Design review of a minibinder against a mycobacterial ESAT-6-like protein

A tryptophan sits near the middle of the binding site on this ESAT-6-like protein from Mycobacteriaceae, on a long, largely hydrophobic face formed by two helices. The starting binder has 64 residues and lays two helices of its own along that face. All structures and outcomes here are computed predictions, and none has been tested experimentally.

Target sequence: MSHYRVELENLSSFIDKLAAFDNNAEAVTSTVDQLVSQLHETWSGSAADAHQSRHDEWMQAASNMREAVGKLRQAAHDAHHNYDRAVSTNTTMWP

Starting binder sequence: SEERRRLQKLAKKIIDNAESQASDFTKDAKELGDDPEIAGAFAYGMFDWIDKIALYLKLIVDSV

Backbone model:
């Protein structure tokens, strides 16, 4: 009885940690963008290009993480459904 | 410079916090016994994001 409840609670904990990391990443993005905006006023030429390149790489990594979160959410939904079916079957066999 | 040192401290704080979150997630994923491909994909994304911002923060520090 408590085993499958722990599994469902752990899945919920994963989702909460995904959301927390996503929120932290958004807050960090805002902080860094503000900092760079202040510094950017004095940059030109190749310095500006180098900063743009690193920013683009970082934003690509953020996009990749968002895709991984989407895959995890879909897989978690499927696992939750399959787990519920397994628990239902066992419960039916047992009074 | 003082501004550079403050920026270095901020960078370390950002990275340390993100690494702690990613490490906690990885530990929980191993303990759950969930599909390692799924947990691995998200952990990879977290650490890839950390690697990329660390490179960017280094460039920002060096520009000050």
């Amino acid at each position: 009885m408590s085993h499958y409840r722990v599994e469902l609670e752990n899945l919920s904990s994963f989702i909460d940690k995904l959301a927390a990391f996503d929120n932290n990443a958004e807050a960090v993005t805002s902080t860094v963008d503000q900092l760079v905006s202040q510094l950017h006023e004095t940059w030109s030429g190749s310095a500006a290009d180098a900063h743009q390149s690193r920013h683009d790489e970082w934003m690509q990594a953020a996009s990749n993480m968002r895709e991984a979160v989407g895959k995890l959410r879909q897989a978690a939904h499927d696992a939750h459904h399959n787990y519920d079916r397994a628990v239902s079957t066992n419960t039916t066999m047992w009074p | 410079s003082e501004e550079r040192r403050r920026l270095q401290k901020l960078a370390k704080k950002i990275i340390d916090n993100a690494e702690s979150q990613a490490s906690d997630f990885t530990k929980d994923a191993k303990e759950l016994g969930d599909d390692p491909e799924i947990a691995g994909a998200f952990a990879y994304g977290m650490f890839d994001w950390i690697d990329k911002i660390a490179l960017y923060l280094k460039l920002i520090v060096d520009s000050v």

The first candidate is Phe25Tyr + Ile38Glu + Ile60Glu. Phe25, on the binder's first helix, rests against target Phe14 and Leu18. On the second helix, Ile38 grazes target Leu72 and Ile60 meets target Val36 and His51. Predicted affinity decreases sharply from the start, and the binder has no reliable placement. Putting two charges against mostly nonpolar surface is a plausible cause, though the three swaps cannot be separated.

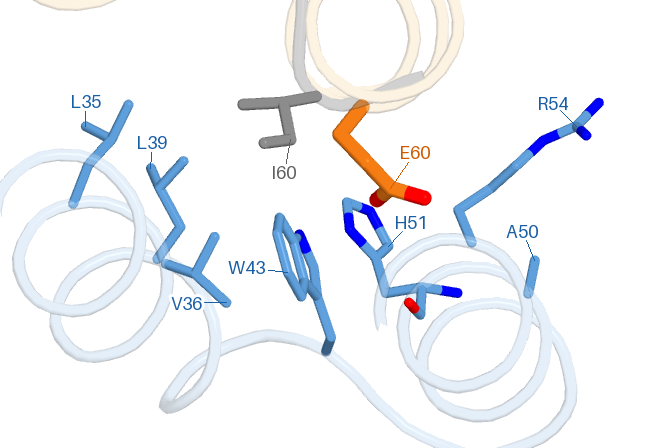
Ile60Glu is overlaid on the earlier design's pose near target Val36, Leu39 and His51, with the old side chain gray, the new one orange and target residues blue. The close-ups each come from a single predicted structure, whose polar contacts are dashed; the text follows the consensus of the predictions, so the two can differ.

Trp49Phe changes the middle of the binder's second helix, where Trp49 lies among target Phe21, Ala25, Val28, Trp58, Ala61, Ala62 and Met65. This candidate is predicted to bind far worse than the start. No dependable complex emerges, which suggests that the smaller ring cannot bridge the two target helices as the indole does.

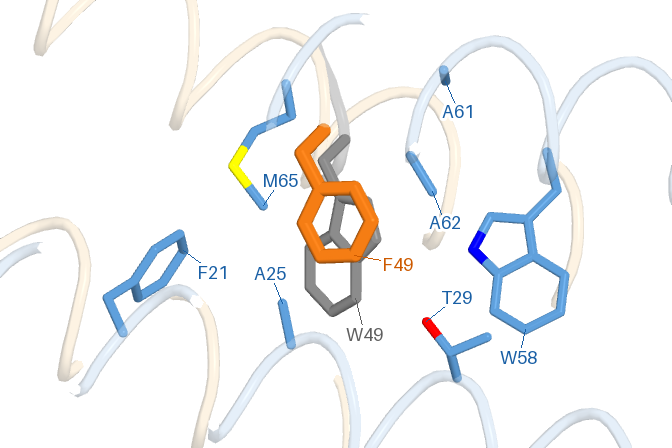
Trp49Phe is shown among target Phe21, Ala25, Trp58 and Met65.

Leu32Thr alters the end of the binder's first helix, where the leucine contacts target Asn10 and Phe14. The result is a large decrease in predicted affinity, with the binder's position left uncertain. Threonine is shorter, more polar and less suited to a helix, so it may both uncover target Phe14 and loosen this turn.

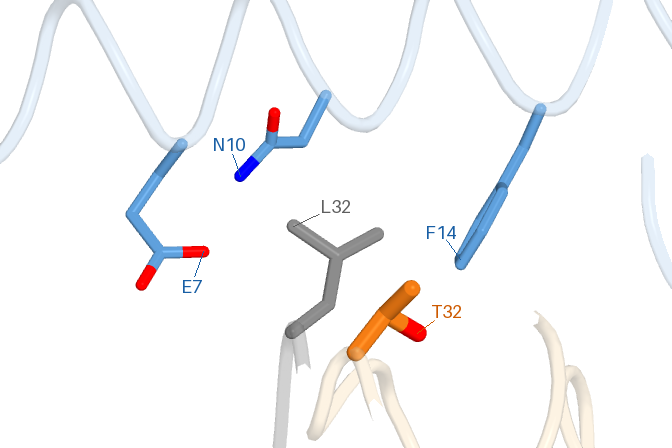
Leu32Thr is overlaid on the earlier design's pose beside target Glu7, Asn10 and Phe14.

Phe25Ile replaces the binder ring that lies against target Phe14 and Leu18. Predicted affinity increases greatly, and this candidate becomes the running best. Ile25 keeps both contacts and adds target Lys17 and Phe21, although binder Ile60 loses target Val36. A compact aliphatic side chain probably fits between the two target phenylalanines more easily than another rigid ring.

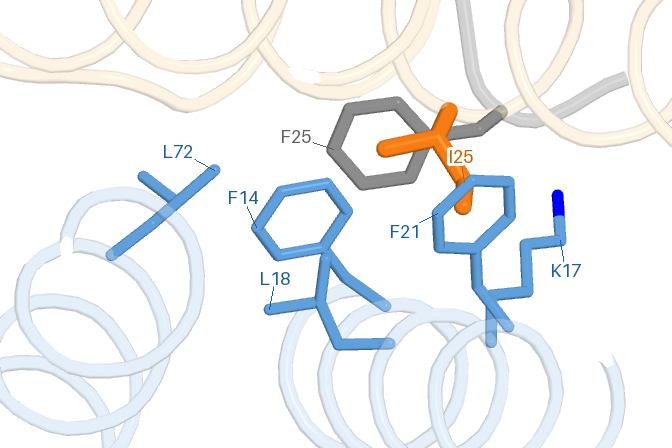
Phe25Ile is shown with target Phe14, Lys17, Leu18 and Phe21.

With Ile25 carried forward, the next candidate is Ala29Tyr + Lys52Asn + Tyr56Val. Binder Ala29 touches target Phe14, Lys52 lies along target Glu57, Trp58 and Ala61, and Tyr56 sits among target Val32, Val36, His51, Arg54, His55 and Trp58. The combination is predicted to bind much worse. Tyr29 adds target Leu72, but Asn52 loses target Glu57 and Val56 keeps only target Arg54 and Trp58. The packing lost along the binder's second helix probably outweighs any gain.

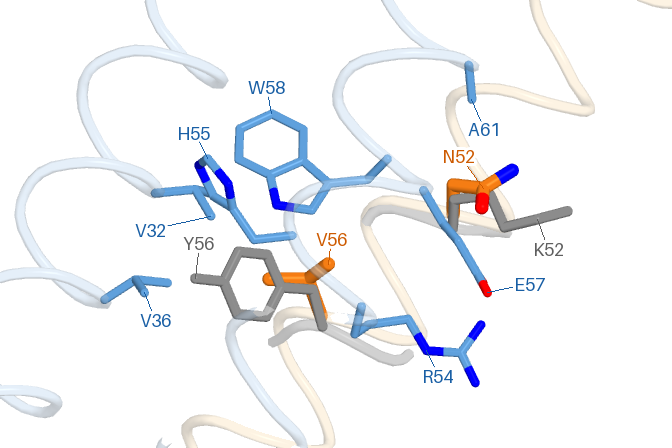
Tyr56Val and Lys52Asn appear beside target Val32, Arg54, Glu57 and Trp58.

Trp49Phe + Lys52Glu + Tyr56Lys changes three successive turns of the binder's second helix, all in contact with target Trp58. Predicted affinity decreases steeply, and no trustworthy pose is found. Trp49Phe was very damaging alone and may be enough to explain this, so little can be concluded about the other two swaps.

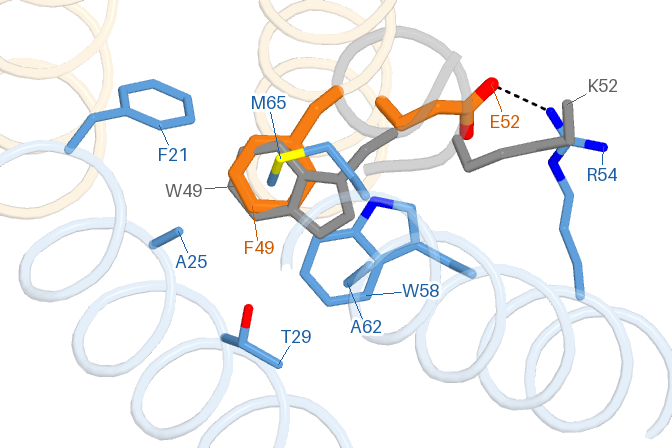
Trp49Phe and Lys52Glu are drawn with target Phe21, Arg54, Trp58 and Met65.

Ala29Met lengthens a small side chain on the binder's first helix that touches target Phe14. Predicted affinity is essentially unchanged, and the running best keeps its alanine. Met29 still meets only that phenylalanine, while binder Asp28 gains packing against target Lys17. There seems to be room for the extra length but little use for it.

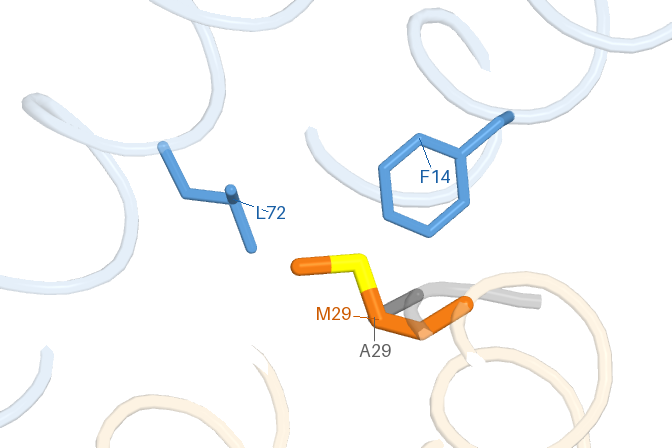
Ala29Met is shown near target Phe14 and Leu72.

Gln21Met + Leu57Met + Leu59Asn involves both binder helices. Gln21 contacts target Phe21 and hydrogen bonds to target Asn24, Leu57 just brushes target Val32, and Leu59 covers target Ala50, His51 and Arg54. This candidate is predicted to bind far worse. Met21 lies against target Ala20, Phe21 and Asn24 without the hydrogen bond, Met57 stays peripheral, and Asn59 hardly reaches the target. Either the lost bond or the lost leucine packing could contribute.

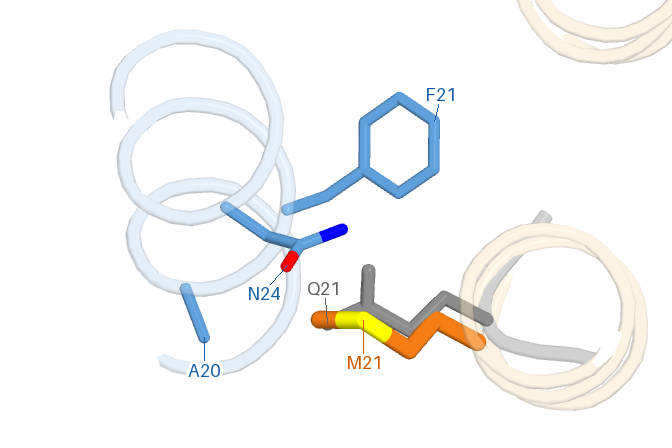
Gln21Met is shown against target Ala20, Phe21 and Asn24.

Tyr56Phe removes only the hydroxyl from the binder ring that sits among target Val32, Val36, His51, Arg54, His55 and Trp58. Predicted affinity decreases. Phe56 keeps all of these neighbours except target His51, which binder Ile60 also loses. The polar tip appears useful here, perhaps because histidines and an arginine line this part of the site.

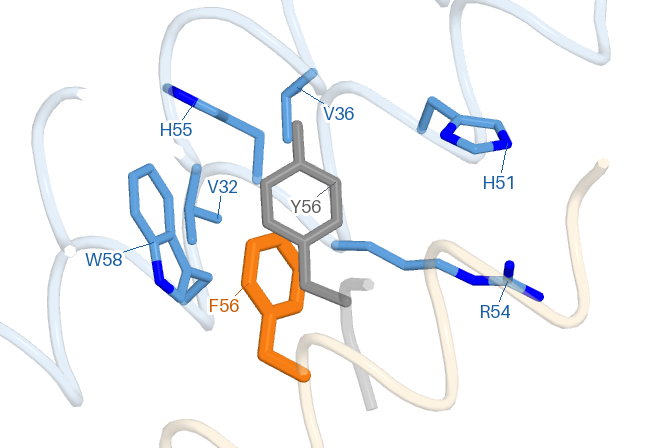
Tyr56Phe is drawn among target Val32, His51, Arg54, His55 and Trp58.

Asp34Met falls in the loop between the binder's helices, where the aspartate has no lasting contact with the target. The candidate is predicted to bind better and becomes the running best, carrying Ile25 and Met34. The methionine reaches target Phe14, Leu72, Ala75 and Ala76. Binder Leu32 also gains target Leu11, binder Ile38 gains target Lys71, and binder Asn17 hydrogen bonds to target Asn24. The likely benefit is that a flexible nonpolar chain covers a hydrophobic patch that a carboxylate could not use.

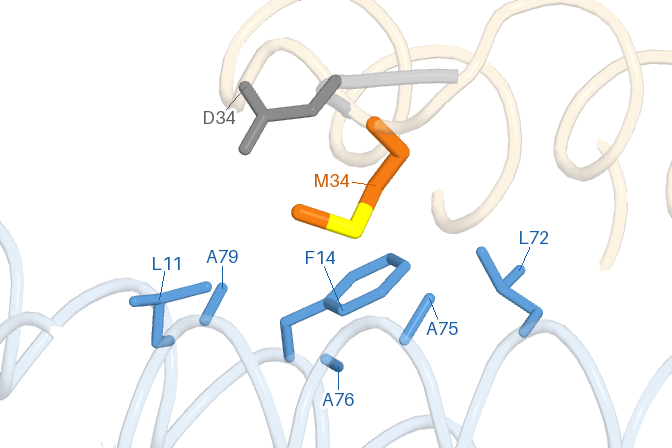
Asp34Met is shown with target Phe14, Leu72, Ala75 and Ala76.

Gln21Trp replaces the binder glutamine that touches target Phe21 and hydrogen bonds to target Asn24. Predicted affinity stays about level, so the swap is not kept. Trp21 contacts both residues and adds target Val28, but target Asn24 loses its hydrogen bonds to binder positions 17 and 21, and binder Ile25 and Trp49 give up some packing. Gains and losses appear to cancel.

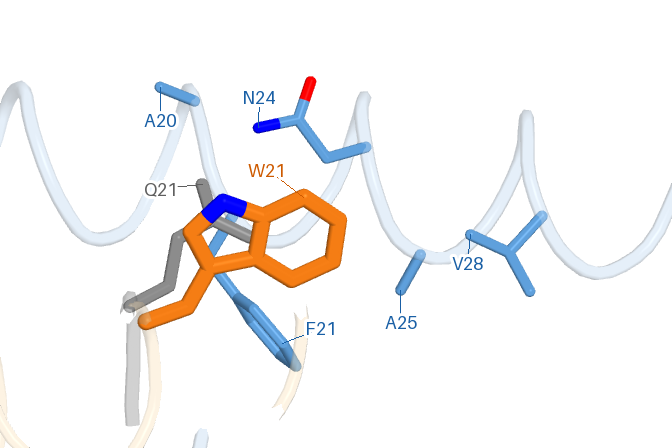
Gln21Trp appears beside target Phe21, Asn24 and Val28.

Ile25Leu shifts the branch point of the binder side chain that meets target Phe14, Lys17, Leu18 and Phe21. It is predicted to bind about as well as the running best, which retains Ile25. Leucine reaches the same target residues, with a few contacts shifting elsewhere. Size and aliphatic character seem to matter more here than exact shape.

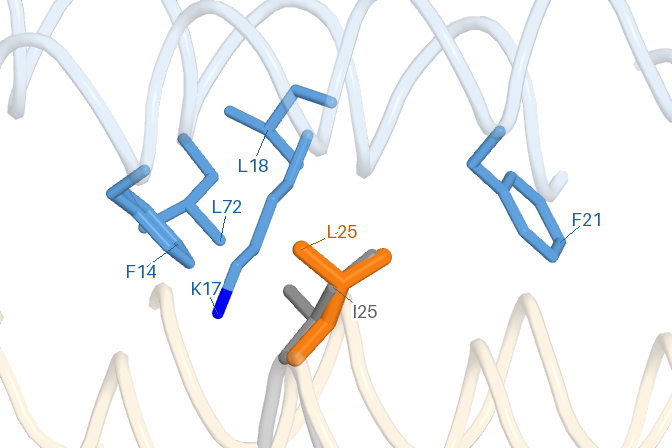
Ile25Leu is drawn with target Phe14, Lys17, Leu18 and Phe21.

Leu32Asp + Trp49Tyr + Tyr56Asp spans much of the interface. Binder Leu32 contacts target Asn10, Leu11 and Phe14, while binder Trp49 and Tyr56 flank target Trp58. A large decrease in predicted affinity follows, and the binder cannot be placed with confidence. Each position has already proved sensitive alone, so the smaller central ring and the two carboxylates at packed positions may all contribute.

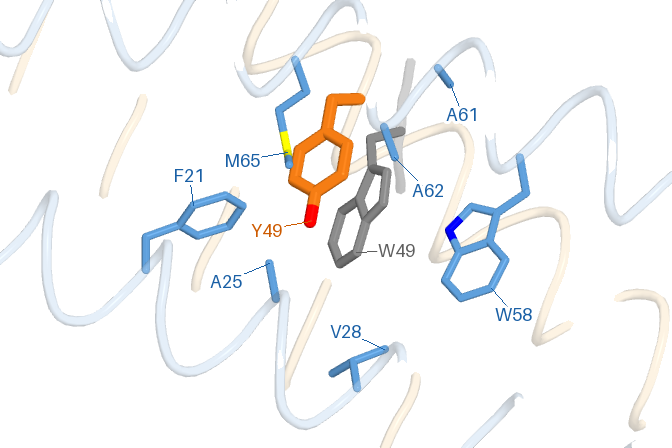
Trp49Tyr is overlaid on the earlier design's pose among target Phe21, Val28, Trp58 and Met65.

Next comes Leu7Met + Ile25Val + Met34Tyr. Leu7, early in the binder's first helix, touches target Leu35. Binder Ile25 reaches from target Phe14 to Phe21, and binder Met34 covers target Phe14, Leu72, Ala75 and Ala76. The candidate is predicted to bind worse. Met7 and Tyr34 keep the same partners, whereas Val25 loses target Phe21. Valine may be too short, but contacts near the loop, with target Asn10 and Lys71, also disappear, so the cause remains open.

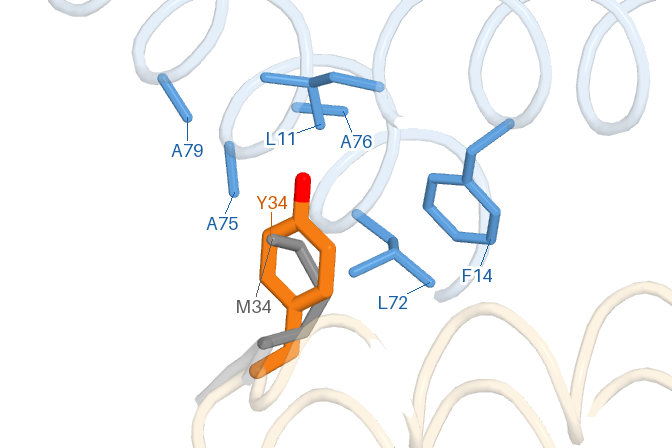
Met34Tyr is shown near target Phe14, Leu72, Ala75 and Ala76.

Ile53Trp enlarges a residue on the binder's second helix that leans on target Trp58. Predicted affinity decreases. Trp53 adds target Val32, but binder Tyr56 loses that same valine and binder Trp49 loses target Phe21. The bulky ring probably makes its new contact by crowding its neighbours.

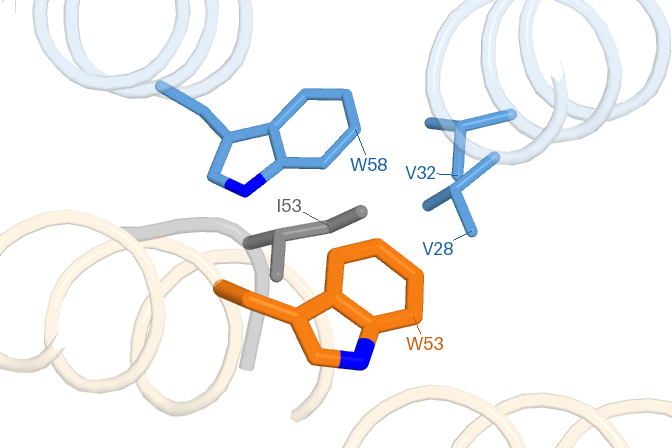
Ile53Trp appears with target Val28, Val32 and Trp58.

Leu7Met + Trp49Ile + Lys52Met changes the binder leucine beside target Leu35, the tryptophan that bridges the target helices, and the lysine that runs along target Glu57, Trp58 and Ala61. This candidate is predicted to bind much worse. Ile49 retains only target Trp58, Ala62 and Met65, losing the first target helix altogether. Met52 keeps only target Trp58, and Met7 scarcely reaches target Leu35. Loss of the indole is the likeliest cause, though it is not isolated here.

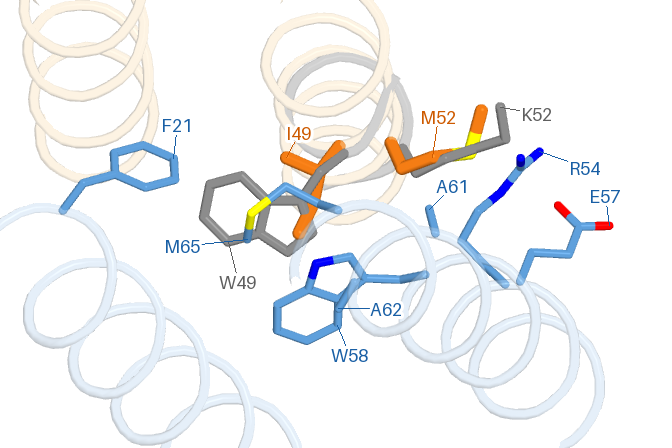
Trp49Ile and Lys52Met are shown among target Phe21, Glu57, Trp58 and Met65.

Phe42Ala + Ile53Leu + Tyr56Lys lies entirely on the binder's second helix. Phe42 contacts target Leu18, Val69 and Leu72, Ile53 touches target Trp58, and Tyr56 occupies the region around target Val32, His51 and Arg54. Predicted affinity increases, and all three swaps enter the running best. Ala42 keeps target Val69 and Leu72, Leu53 adds target Val28, and binder Met46 trades target Met65 for Val69. Lys56 retains target Val32, Arg54, His55 and Trp58 but loses Val36 and His51. The contacts alone do not explain the gain, and no single swap can take the credit. Less bulk at position 42 may let the helix settle, while lysine may stand in for tyrosine by offering a nonpolar stem with a polar tip.

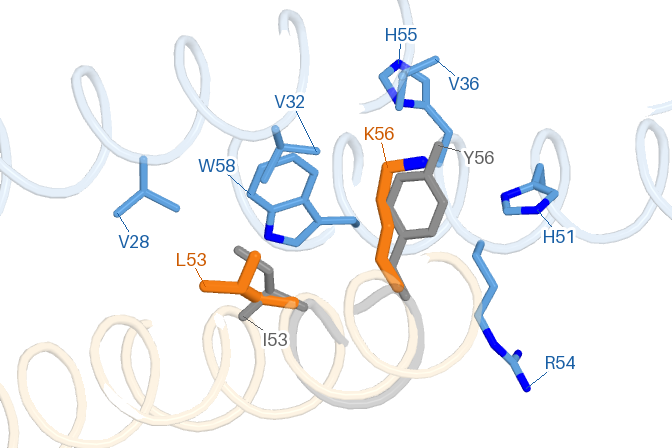
Tyr56Lys and Ile53Leu are drawn with target Val28, Val32, Arg54, His55 and Trp58.

The best design overall is therefore Phe25Ile + Asp34Met + Phe42Ala + Ile53Leu + Tyr56Lys. It is predicted to bind far better than the start, and its interface is modelled with confidence.

Final binder sequence: SEERRRLQKLAKKIIDNAESQASDITKDAKELGMDPEIAGAAAYGMFDWIDKLALKLKLIVDSV

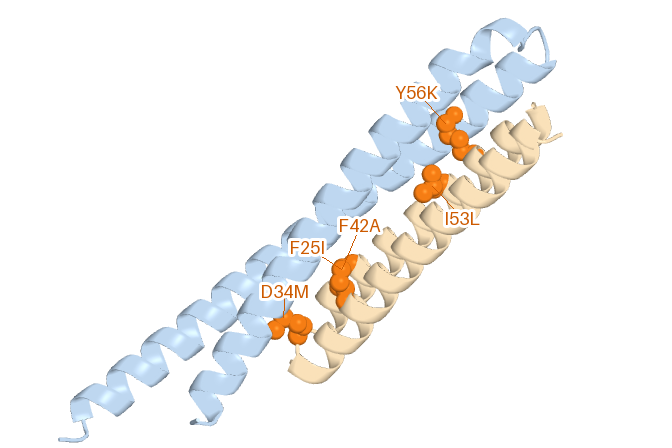
The whole final complex is shown with the target pale blue, the binder pale orange and the side chains that differ from the start as orange spheres.

The predictions favor a binder that covers this target's long hydrophobic face with closely sized side chains. At the centre they favor tryptophan at binder position 49, reaching from target Phe21 and Val28 across to Trp58 and Met65. Around target Phe14, they favor isoleucine or leucine at binder position 25, leucine at 32, and methionine at loop position 34 extending toward target Leu72 and Ala76. Binder position 56 appears to suit a long side chain with a polar end, either tyrosine or, in company with Ala42 and Leu53, lysine. Binder Lys52 and Leu59 are reasonable to keep, although they were changed only in combinations.

The predictions disfavor a smaller side chain at binder position 49, threonine at 32, phenylalanine at 25 or 56, and tryptophan at 53. Acidic residues at packed positions also look risky, on the evidence of combined swaps alone. Extra bulk is tolerated as tryptophan at binder position 21 or methionine at 29, but neither increases predicted affinity.